# A two-helix minibinder on an ABC transporter C-terminal domain

The surface the binder covers runs along a helix of the target and around a short loop onto the neighbouring helix. It is largely nonpolar at the loop end, has small side chains in the middle, and carries acidic residues around a methionine at the far end. The target is an ABC transporter C-terminal domain-containing protein from Alistipes, possibly just one domain of it.

Target sequence: MKESEERAAGSRENKKIQEKQMPKQSSAPSGKRKRTYQENREMERLEQEIPQLEQEKAELERLLGSGSLSVGELTAKSVRIGEVIALIDEKSMRWLELSEIAG

The binder has 66 residues and lays two helices against this surface.

Starting design: SEELAKKIELIRKPFSKFFDNWVKKMEKRGLLNEDEVKKKREEYQKIFDMITKALKKKMLEEEEED

This is the structural model for those sequences.
């Protein structure tokens, strides 16, 4: 019993058709792309969110240094300001990545 | 005091975690460098020092309410 069927498949056909094709229209290939619509929207959101977080950070710093918070409030707001710093960092890194995609 | 030390530790752990997570994110993006690590560590340290000063002051105020 022999099973040596490797189809070389180089058949003469062709027929085929699947072409379906993407239209090609790029006649000026550039190594640098432009931002998509979604990326521009994300950049706009970051530009609103980052200043809001910076304002929250500044208010937390004021409260933490005011002498008016209870020990429990100091603890909770201390954790929050660390979270806010981390959020500012993450969103600023994303903003920078997007800003470098094109003008 | 022992109570102050306990509260400081409650804050130190999350801060250490935030910093470590930032380092991991920078490393994954290929953006890690010594100068930025130093600056970020100093930023967290500055805030942590402000907090410990505030806790110490508040707990001393509670002790001197005679």
């Amino acid at each position: 019993m022999k099973e040596s069927e490797e189809r070389a498949a180089g058949s003469r056909e062709n027929k085929k058709i699947q072409e379906k094709q993407m239209p090609k229209q790029s006649s000026a290939p550039s190594g640098k792309r432009k931002r998509t619509y979604q990326e521009n929207r994300e950049m706009e959101r970051l530009e609103q969110e980052i200043p809001q977080l910076e304002q929250e950070k500044a208010e937390l710093e004021r409260l933490l240094g005011s002498g008016s918070l209870s020990v429990g409030e100091l603890t909770a707001k201390s954790v929050r300001i660390g979270e806010v710093i981390a959020l500012i960092d993450e969103k600023s890194m994303r903003w920078l990545e997007l800003s470098e995609i094109a003008g | 005091s022992e109570e102050l030390a306990k509260k400081i530790e409650l804050i130190r752990k999350p801060f250490s975690k935030f910093f470590d997570n930032w380092v991991k994110k920078m490393e994954k993006r290929g953006l890690l460098n010594e100068d930025e690590v130093k600056k970020k560590r100093e930023e967290y340290q500055k805030i942590f020092d402000m907090i410990t000063k505030a806790l110490k002051k508040k707990m001393l105020e509670e002790e001197e309410e005679d």

All structures and outcomes here are predictions, untested by experiment. Each variant is made from the current lead, initially the starting design, and compared with it.

## The middle of the target helix

What happens when the binder takes the mutations phenylalanine 15 to isoleucine and lysine 40 to tyrosine? The variant ranks far worse, and the starting design stays. In that design, Phe15 lies over the target's Gly82, where the absence of a side chain leaves room for a ring, and Lys40 forms a salt bridge with the target's Asp89. Isoleucine is shorter and tyrosine is uncharged, so either could be responsible, but the variant cannot be placed reliably enough to tell.

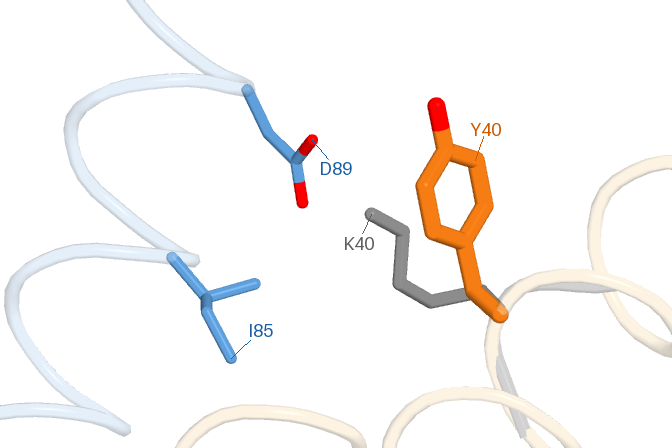
Lysine 40 to tyrosine, laid onto the earlier pose near the target's Ile85 and Asp89, with the old side chain gray, the new one orange and target residues blue. Here and below, any dashes link polar atoms that lie close in one sampled model; the discussion ignores those that don't recur across predictions.

## The patches around the target's Leu74 and Met93

How does the binder fare with lysine 25 to methionine and lysine 58 to glutamine? It ranks better, and this variant becomes the current lead. On the first helix, Met25 trades a salt bridge with the target's Glu90 for packing against Asp89, Glu90 and Met93, and the binder's Leu31 also reaches Met93. On the second, Gln58 keeps the lysine's contact with the target's Leu74 and adds Ser70 and Val71. Broader packing plausibly outweighs the lost charge pair, though the two mutations cannot be credited separately.

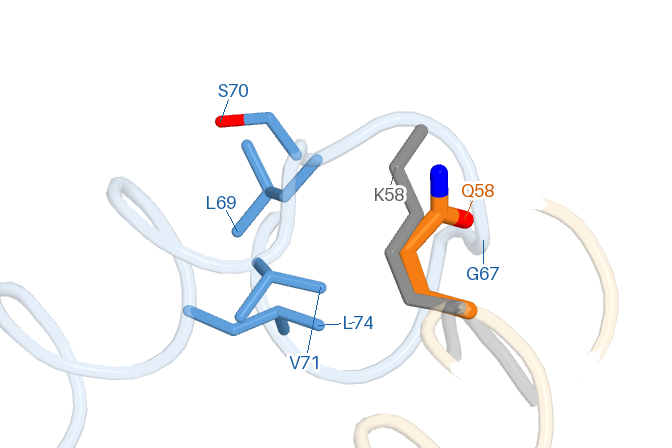
Lysine 58 to glutamine near the target's Ser70, Val71 and Leu74, with the old binder laid onto the new pose.

What follows from glutamate 36 to alanine with glutamine 58 to arginine? The ranking is about level, so the lead is unchanged. Position 36 has no lasting target contact in either form. Arg58 hydrogen-bonds to the backbone of the target's Leu69 and still meets Val71 and Leu74, but it leaves Ser70, and the binder's Met59 and Glu62 lose their packing against Val71. Gain and loss may cancel.

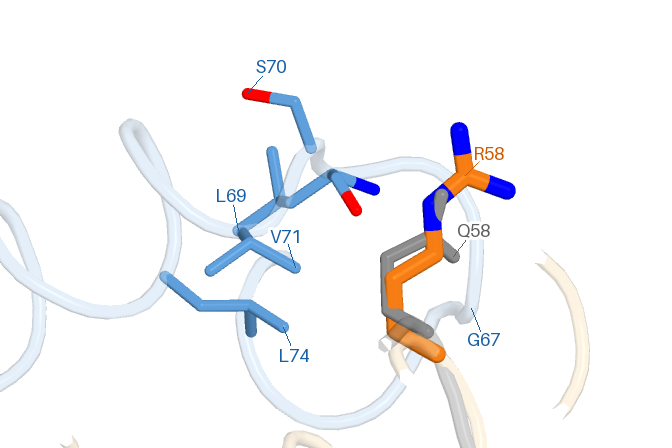
Glutamine 58 to arginine beside the target's Leu69, Ser70, Val71 and Leu74.

What do alanine 54 to leucine and aspartate 66 to glutamine do? Predicted affinity rises, and both are carried forward. Ala54 touches only the target's Leu74, whereas the longer leucine spans Leu64 and Leu74, a good match of nonpolar surfaces. The binder's Leu10 and Ile11 gain contact with Thr75, while its Ile47 slips off Ile81 and Ile85 and its Ile51 off Leu64. Residue 66, the binder's last, stays clear of the target, making Leu54 the likelier contributor.

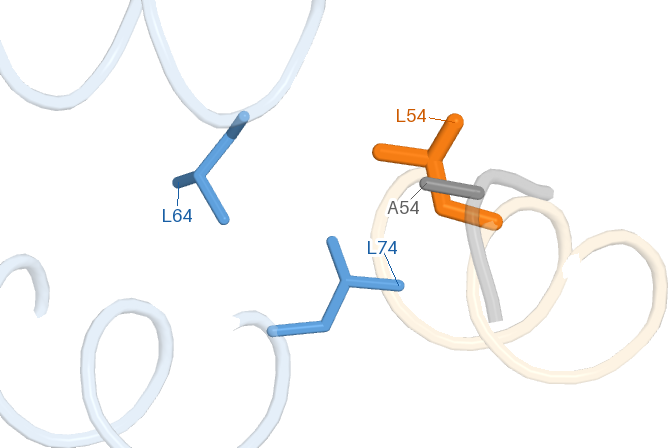
Alanine 54 to leucine with the target's Leu64 and Leu74.

## The acidic end and the aromatic centre

What is the effect of arginine 29 to glutamine with glutamate 62 to leucine? The variant is inferior by the score and is set aside. Gln29 still rests against the target's Met93, but a neutral hydrogen bond replaces the salt bridge to Glu97. At the opposite end, Glu62 hydrogen-bonds to the backbone of the target's Val71, which a leucine side chain cannot do, and Leu62 only grazes that residue. The binder's Gln58 also loses Leu74. Either end could account for the decline.

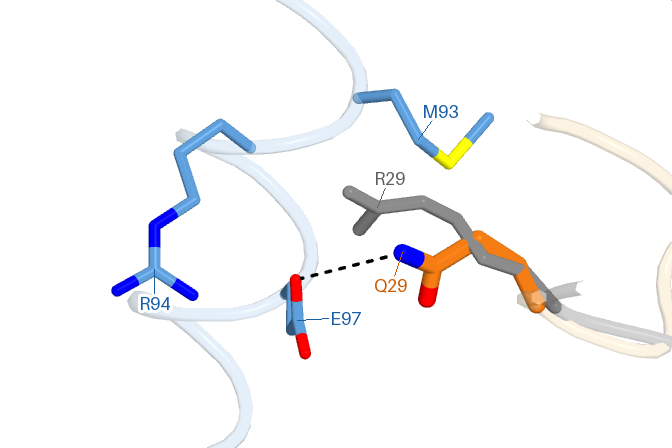
Arginine 29 to glutamine near the target's Met93, Arg94 and Glu97.

How do phenylalanine 15 to isoleucine and arginine 29 to methionine compare with the current lead? They are predicted to weaken binding greatly and are dropped. Ile15 no longer reaches the target's Gly82. Met29 lies against Met93 and Glu97 without a charge pair, and the binder's Met25 and Leu31 lose Asp89 and Met93 respectively, although Trp22 and Ile47 gain contacts. Both variants with Ile15 do badly, which suggests a need for the ring, but each carries another mutation.

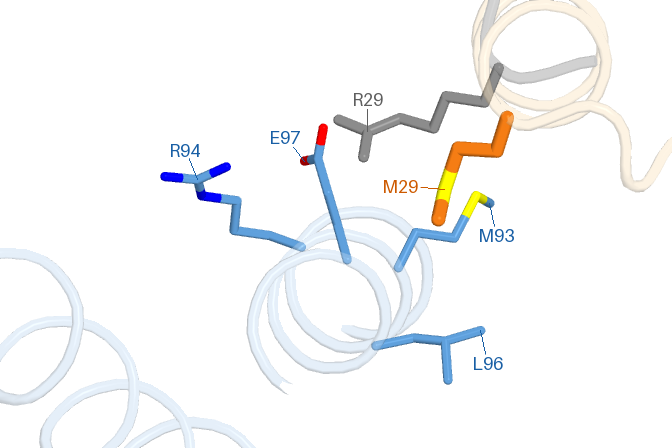
Arginine 29 to methionine near the target's Met93 and Glu97.

What comes of phenylalanine 18 to tryptophan and glutamate 43 to isoleucine? The pair is predicted to be severely damaging, so the lead stands. The binder's Phe18 covers the target's Gly82, Glu83 and Ala86, while Glu43 only brushes Lys57 and Ile85. Tryptophan may be too bulky for this shallow site, but the variant yields no dependable complex in which to check.

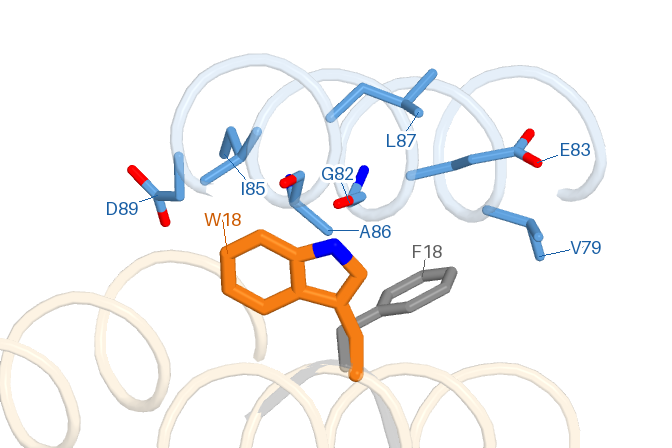
Phenylalanine 18 to tryptophan, laid onto the earlier pose near the target's Gly82, Glu83 and Ala86.

What about methionine 25 to arginine together with arginine 29 to methionine? Predicted affinity falls steeply, and neither is kept. Arginine might seem suited to the target's Asp89 and Glu90, yet Arg25 loses both and touches only Met93. Met29 again gives up the salt bridge to Glu97, and the binder's Pro14 and Leu31 lose Val79 and Met93 respectively. Exchanging these side chains preserves the overall charge, so their placement appears to matter.

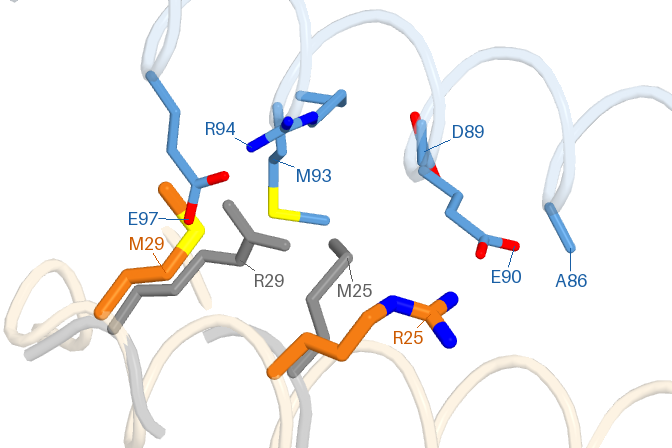
Methionine 25 to arginine and arginine 29 to methionine near the target's Asp89, Glu90, Met93 and Glu97.

Where do tryptophan 22 to phenylalanine and tyrosine 44 to alanine leave the design? It ranks far below the current lead, which stays. The binder's Trp22 sits against the target's Asp89, and its Tyr44 against Ile85. One mutation shrinks a ring and the other removes one, probably thinning the packing at the centre, though the variant's position on the target is too uncertain to show this.

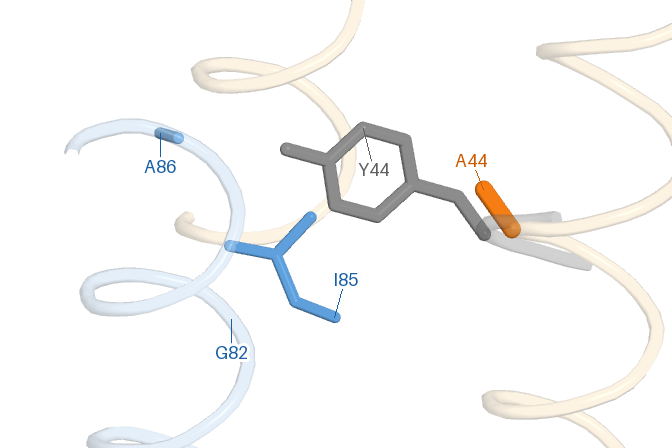
Tyrosine 44 to alanine near the target's Gly82, Ile85 and Ala86.

How does the interface respond to proline 14 to valine and arginine 29 to histidine? The pair is predicted to be tolerated, with no gain to displace the lead. Val14 meets the target's Val79 more lightly than proline does, and the binder's Leu10 loses Thr75. His29 lies against Met93 and Glu97 and hydrogen-bonds to the latter. The salt bridge thus seems dispensable here, perhaps because the ring supplies both packing and a polar contact.

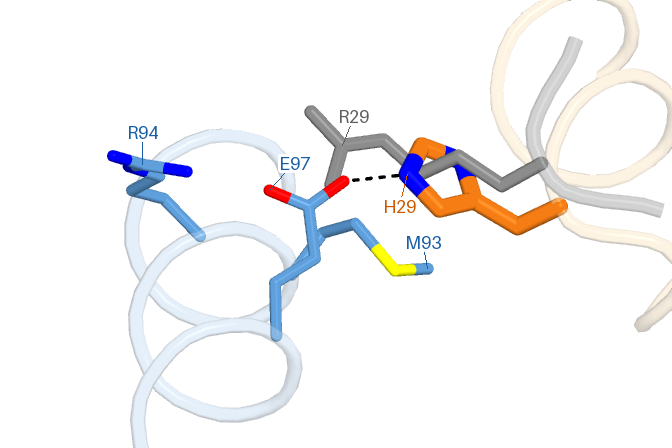
Arginine 29 to histidine beside the target's Met93, Arg94 and Glu97.

What results from arginine 29 to asparagine and lysine 40 to proline? The variant is far inferior by the score and is discarded. The mutations remove the binder's salt bridges to the target's Glu97 and Asp89, and proline is likely to distort the second helix as well. No trustworthy binding geometry emerges, so these explanations remain inferences.

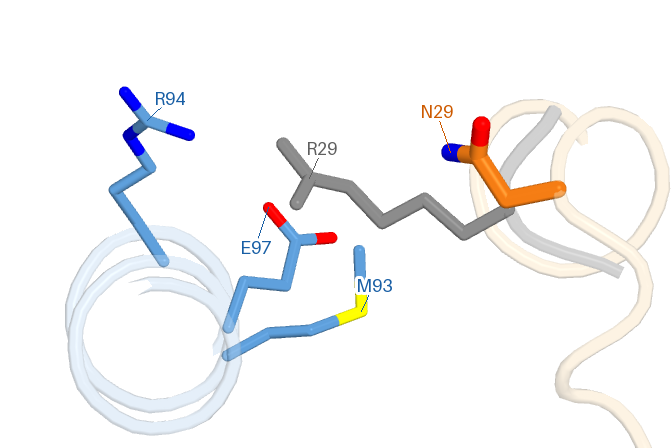
Arginine 29 to asparagine near the target's Met93, Arg94 and Glu97.

What happens with methionine 25 to aspartate and arginine 29 to lysine? Predicted affinity drops sharply, leaving the lead in place. Lys29 preserves both the contact with the target's Met93 and the salt bridge to Glu97, whereas Asp25 loses all of methionine's contacts. Suspicion therefore falls on the aspartate, a short, negative side chain near the target's negative Asp89 and Glu90.

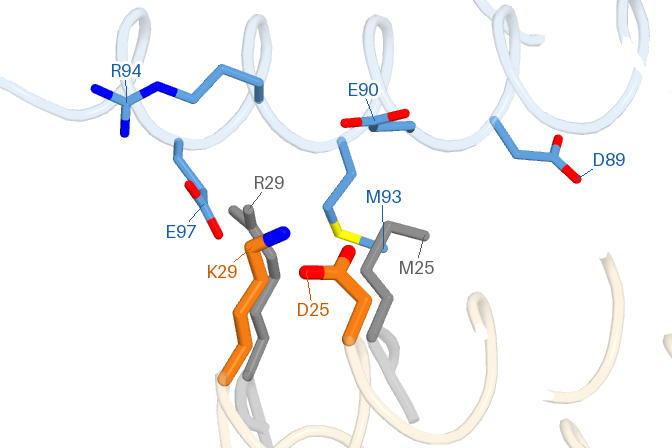
Arginine 29 to lysine and methionine 25 to aspartate near the target's Asp89, Glu90, Met93 and Glu97.

## Along the binder's two helices

What is the outcome of lysine 7 to alanine and isoleucine 11 to valine? The variant is superior by the score and becomes the current lead. Lys7 leans on the target's Val71, while alanine only skims Val71 and Thr75. Val11 keeps isoleucine's contacts with Thr75 and Ser78. Elsewhere, the binder's Gln58 gains Leu69 and its Met25 loses Asp89. Smaller side chains may let the helices settle more comfortably, but the contacts do not clearly explain the gain.

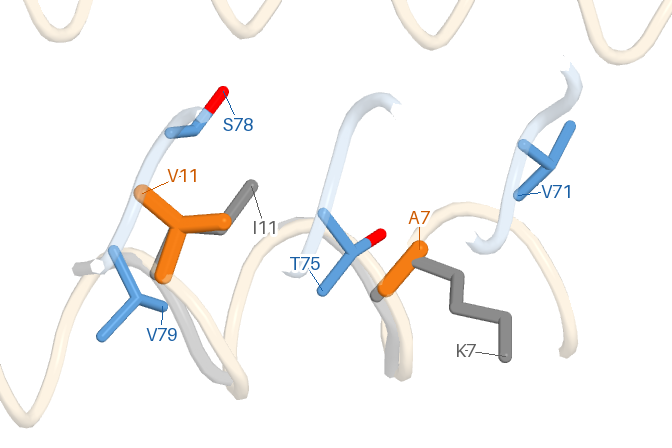
Isoleucine 11 to valine and lysine 7 to alanine near the target's Val71, Thr75 and Ser78.

How do glutamate 3 to methionine and tryptophan 22 to phenylalanine fare? Predicted affinity holds roughly steady, and neither is adopted. Position 3 stays off the target. Phe22 keeps the target's Asp89 and adds Met93, the binder's Met25 regains Asp89, and its Tyr44 gains packing and a backbone hydrogen bond at Gly82, while Leu54 loses Leu64. Since phenylalanine is tolerated here, removing Tyr44 is the likelier cause of the earlier drop with Phe22 and Ala44.

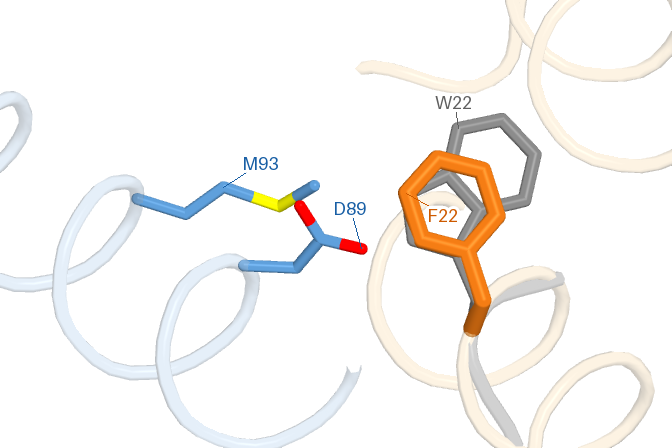
Tryptophan 22 to phenylalanine beside the target's Asp89 and Met93.

What does glutamate 3 to methionine do alongside methionine 50 to tyrosine? The variant ranks about the same, and the lead is retained. Met3 again finds no partner. The binder's Met50 has no stable target contact in the current lead, and tyrosine reaches just the fringe of the target's Leu64 and Gly65, while the binder's Gln58 loses Leu69. Extra bulk at this edge seems to add little.

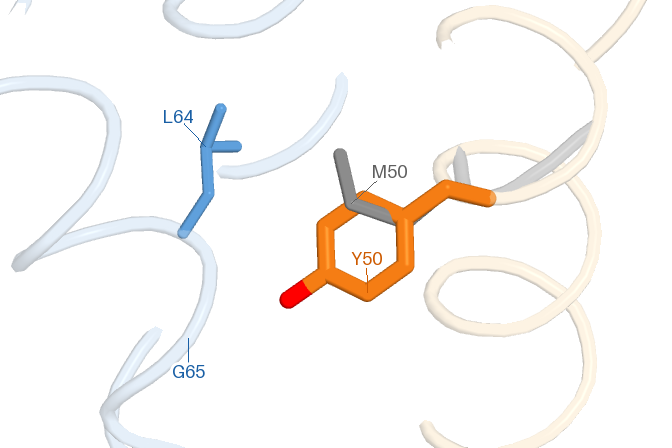
Methionine 50 to tyrosine near the target's Leu64 and Gly65.

And glutamate 3 to methionine with serine 16 to methionine? Predicted binding is essentially unchanged, as is the lead. Neither binder position engages the target before or after, so the added nonpolar surface presumably has nothing to cover.

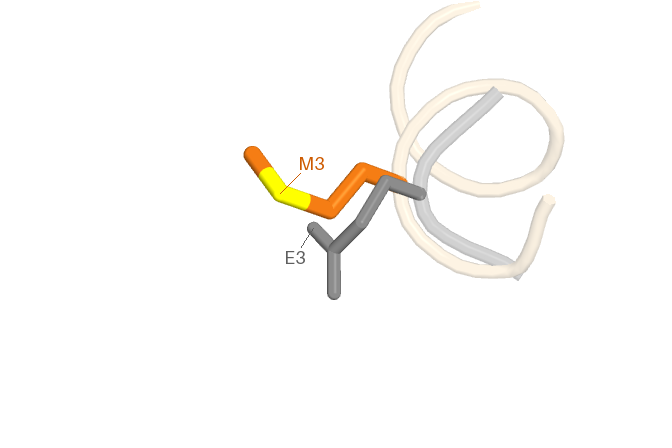
Glutamate 3 to methionine, with no target residue close enough to be drawn.

What follows from tyrosine 44 to proline and glutamate 62 to asparagine? The variant ranks far worse and is not kept. Pro44 abandons the target's Ile85 and may bend the binder's second helix. The shorter Asn62 loses the backbone hydrogen bond to Val71 and hardly reaches that residue. The binder's Phe18 shifts from Gly82 and Glu83 to Ile85 and Asp89, its Pro14 gains Gly82, and its Leu54 loses Leu64, suggesting that the whole binder has slipped.

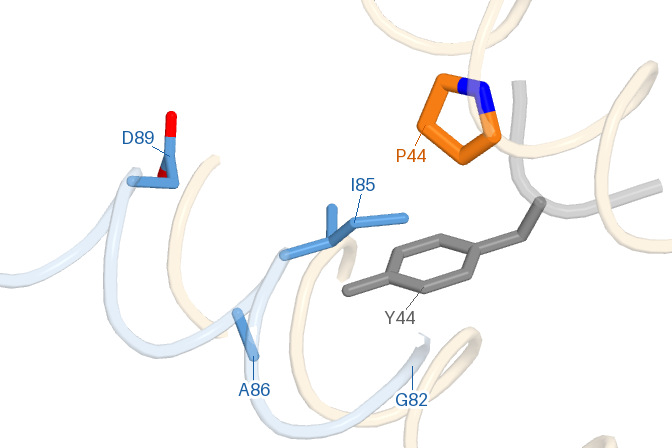
Tyrosine 44 to proline near the target's Gly82, Ile85, Ala86 and Asp89.

## The whole interface

The best design overall carries Ala7, Val11, Met25, Leu54, Gln58 and Gln66. It ranks far better than the start, and its interface is predicted with confidence.

Final design: SEELAKAIELVRKPFSKFFDNWVKMMEKRGLLNEDEVKKKREEYQKIFDMITKLLKKQMLEEEEEQ

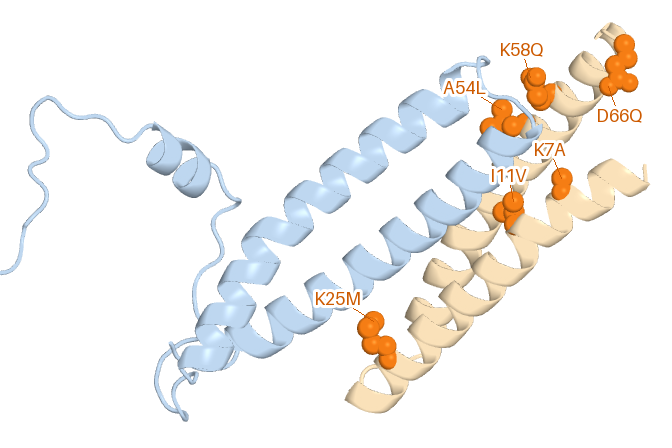
The final complex, with the target pale blue, the binder pale orange and side chains that differ from the start as orange spheres.

Because the mutations come in pairs, preferences at single positions are inferred. At the centre, the predictions favor phenylalanines at binder positions 15 and 18 over the target's Gly82 and Ala86, tyrosine at 44 against Ile85, and tryptophan or phenylalanine at 22 beside Asp89.

At the loop end, they favor leucine at binder position 54 across the target's Leu64 and Leu74, glutamine or arginine at 58, and glutamate at 62 to reach the backbone of Val71. Compact side chains at 7 and 11 suit the nearby stretch around Thr75. At the acidic end, they favor methionine at binder position 25 against Glu90 and Met93, lysine at 40 opposite Asp89, and arginine or histidine at 29 to cover Met93 while bonding to Glu97.

The predictions argue against aspartate or arginine at binder position 25, proline at 40 or 44, removing the rings at 15 or 44, and enlarging the ring at 18. Nonpolar side chains added away from the target bring no predicted benefit.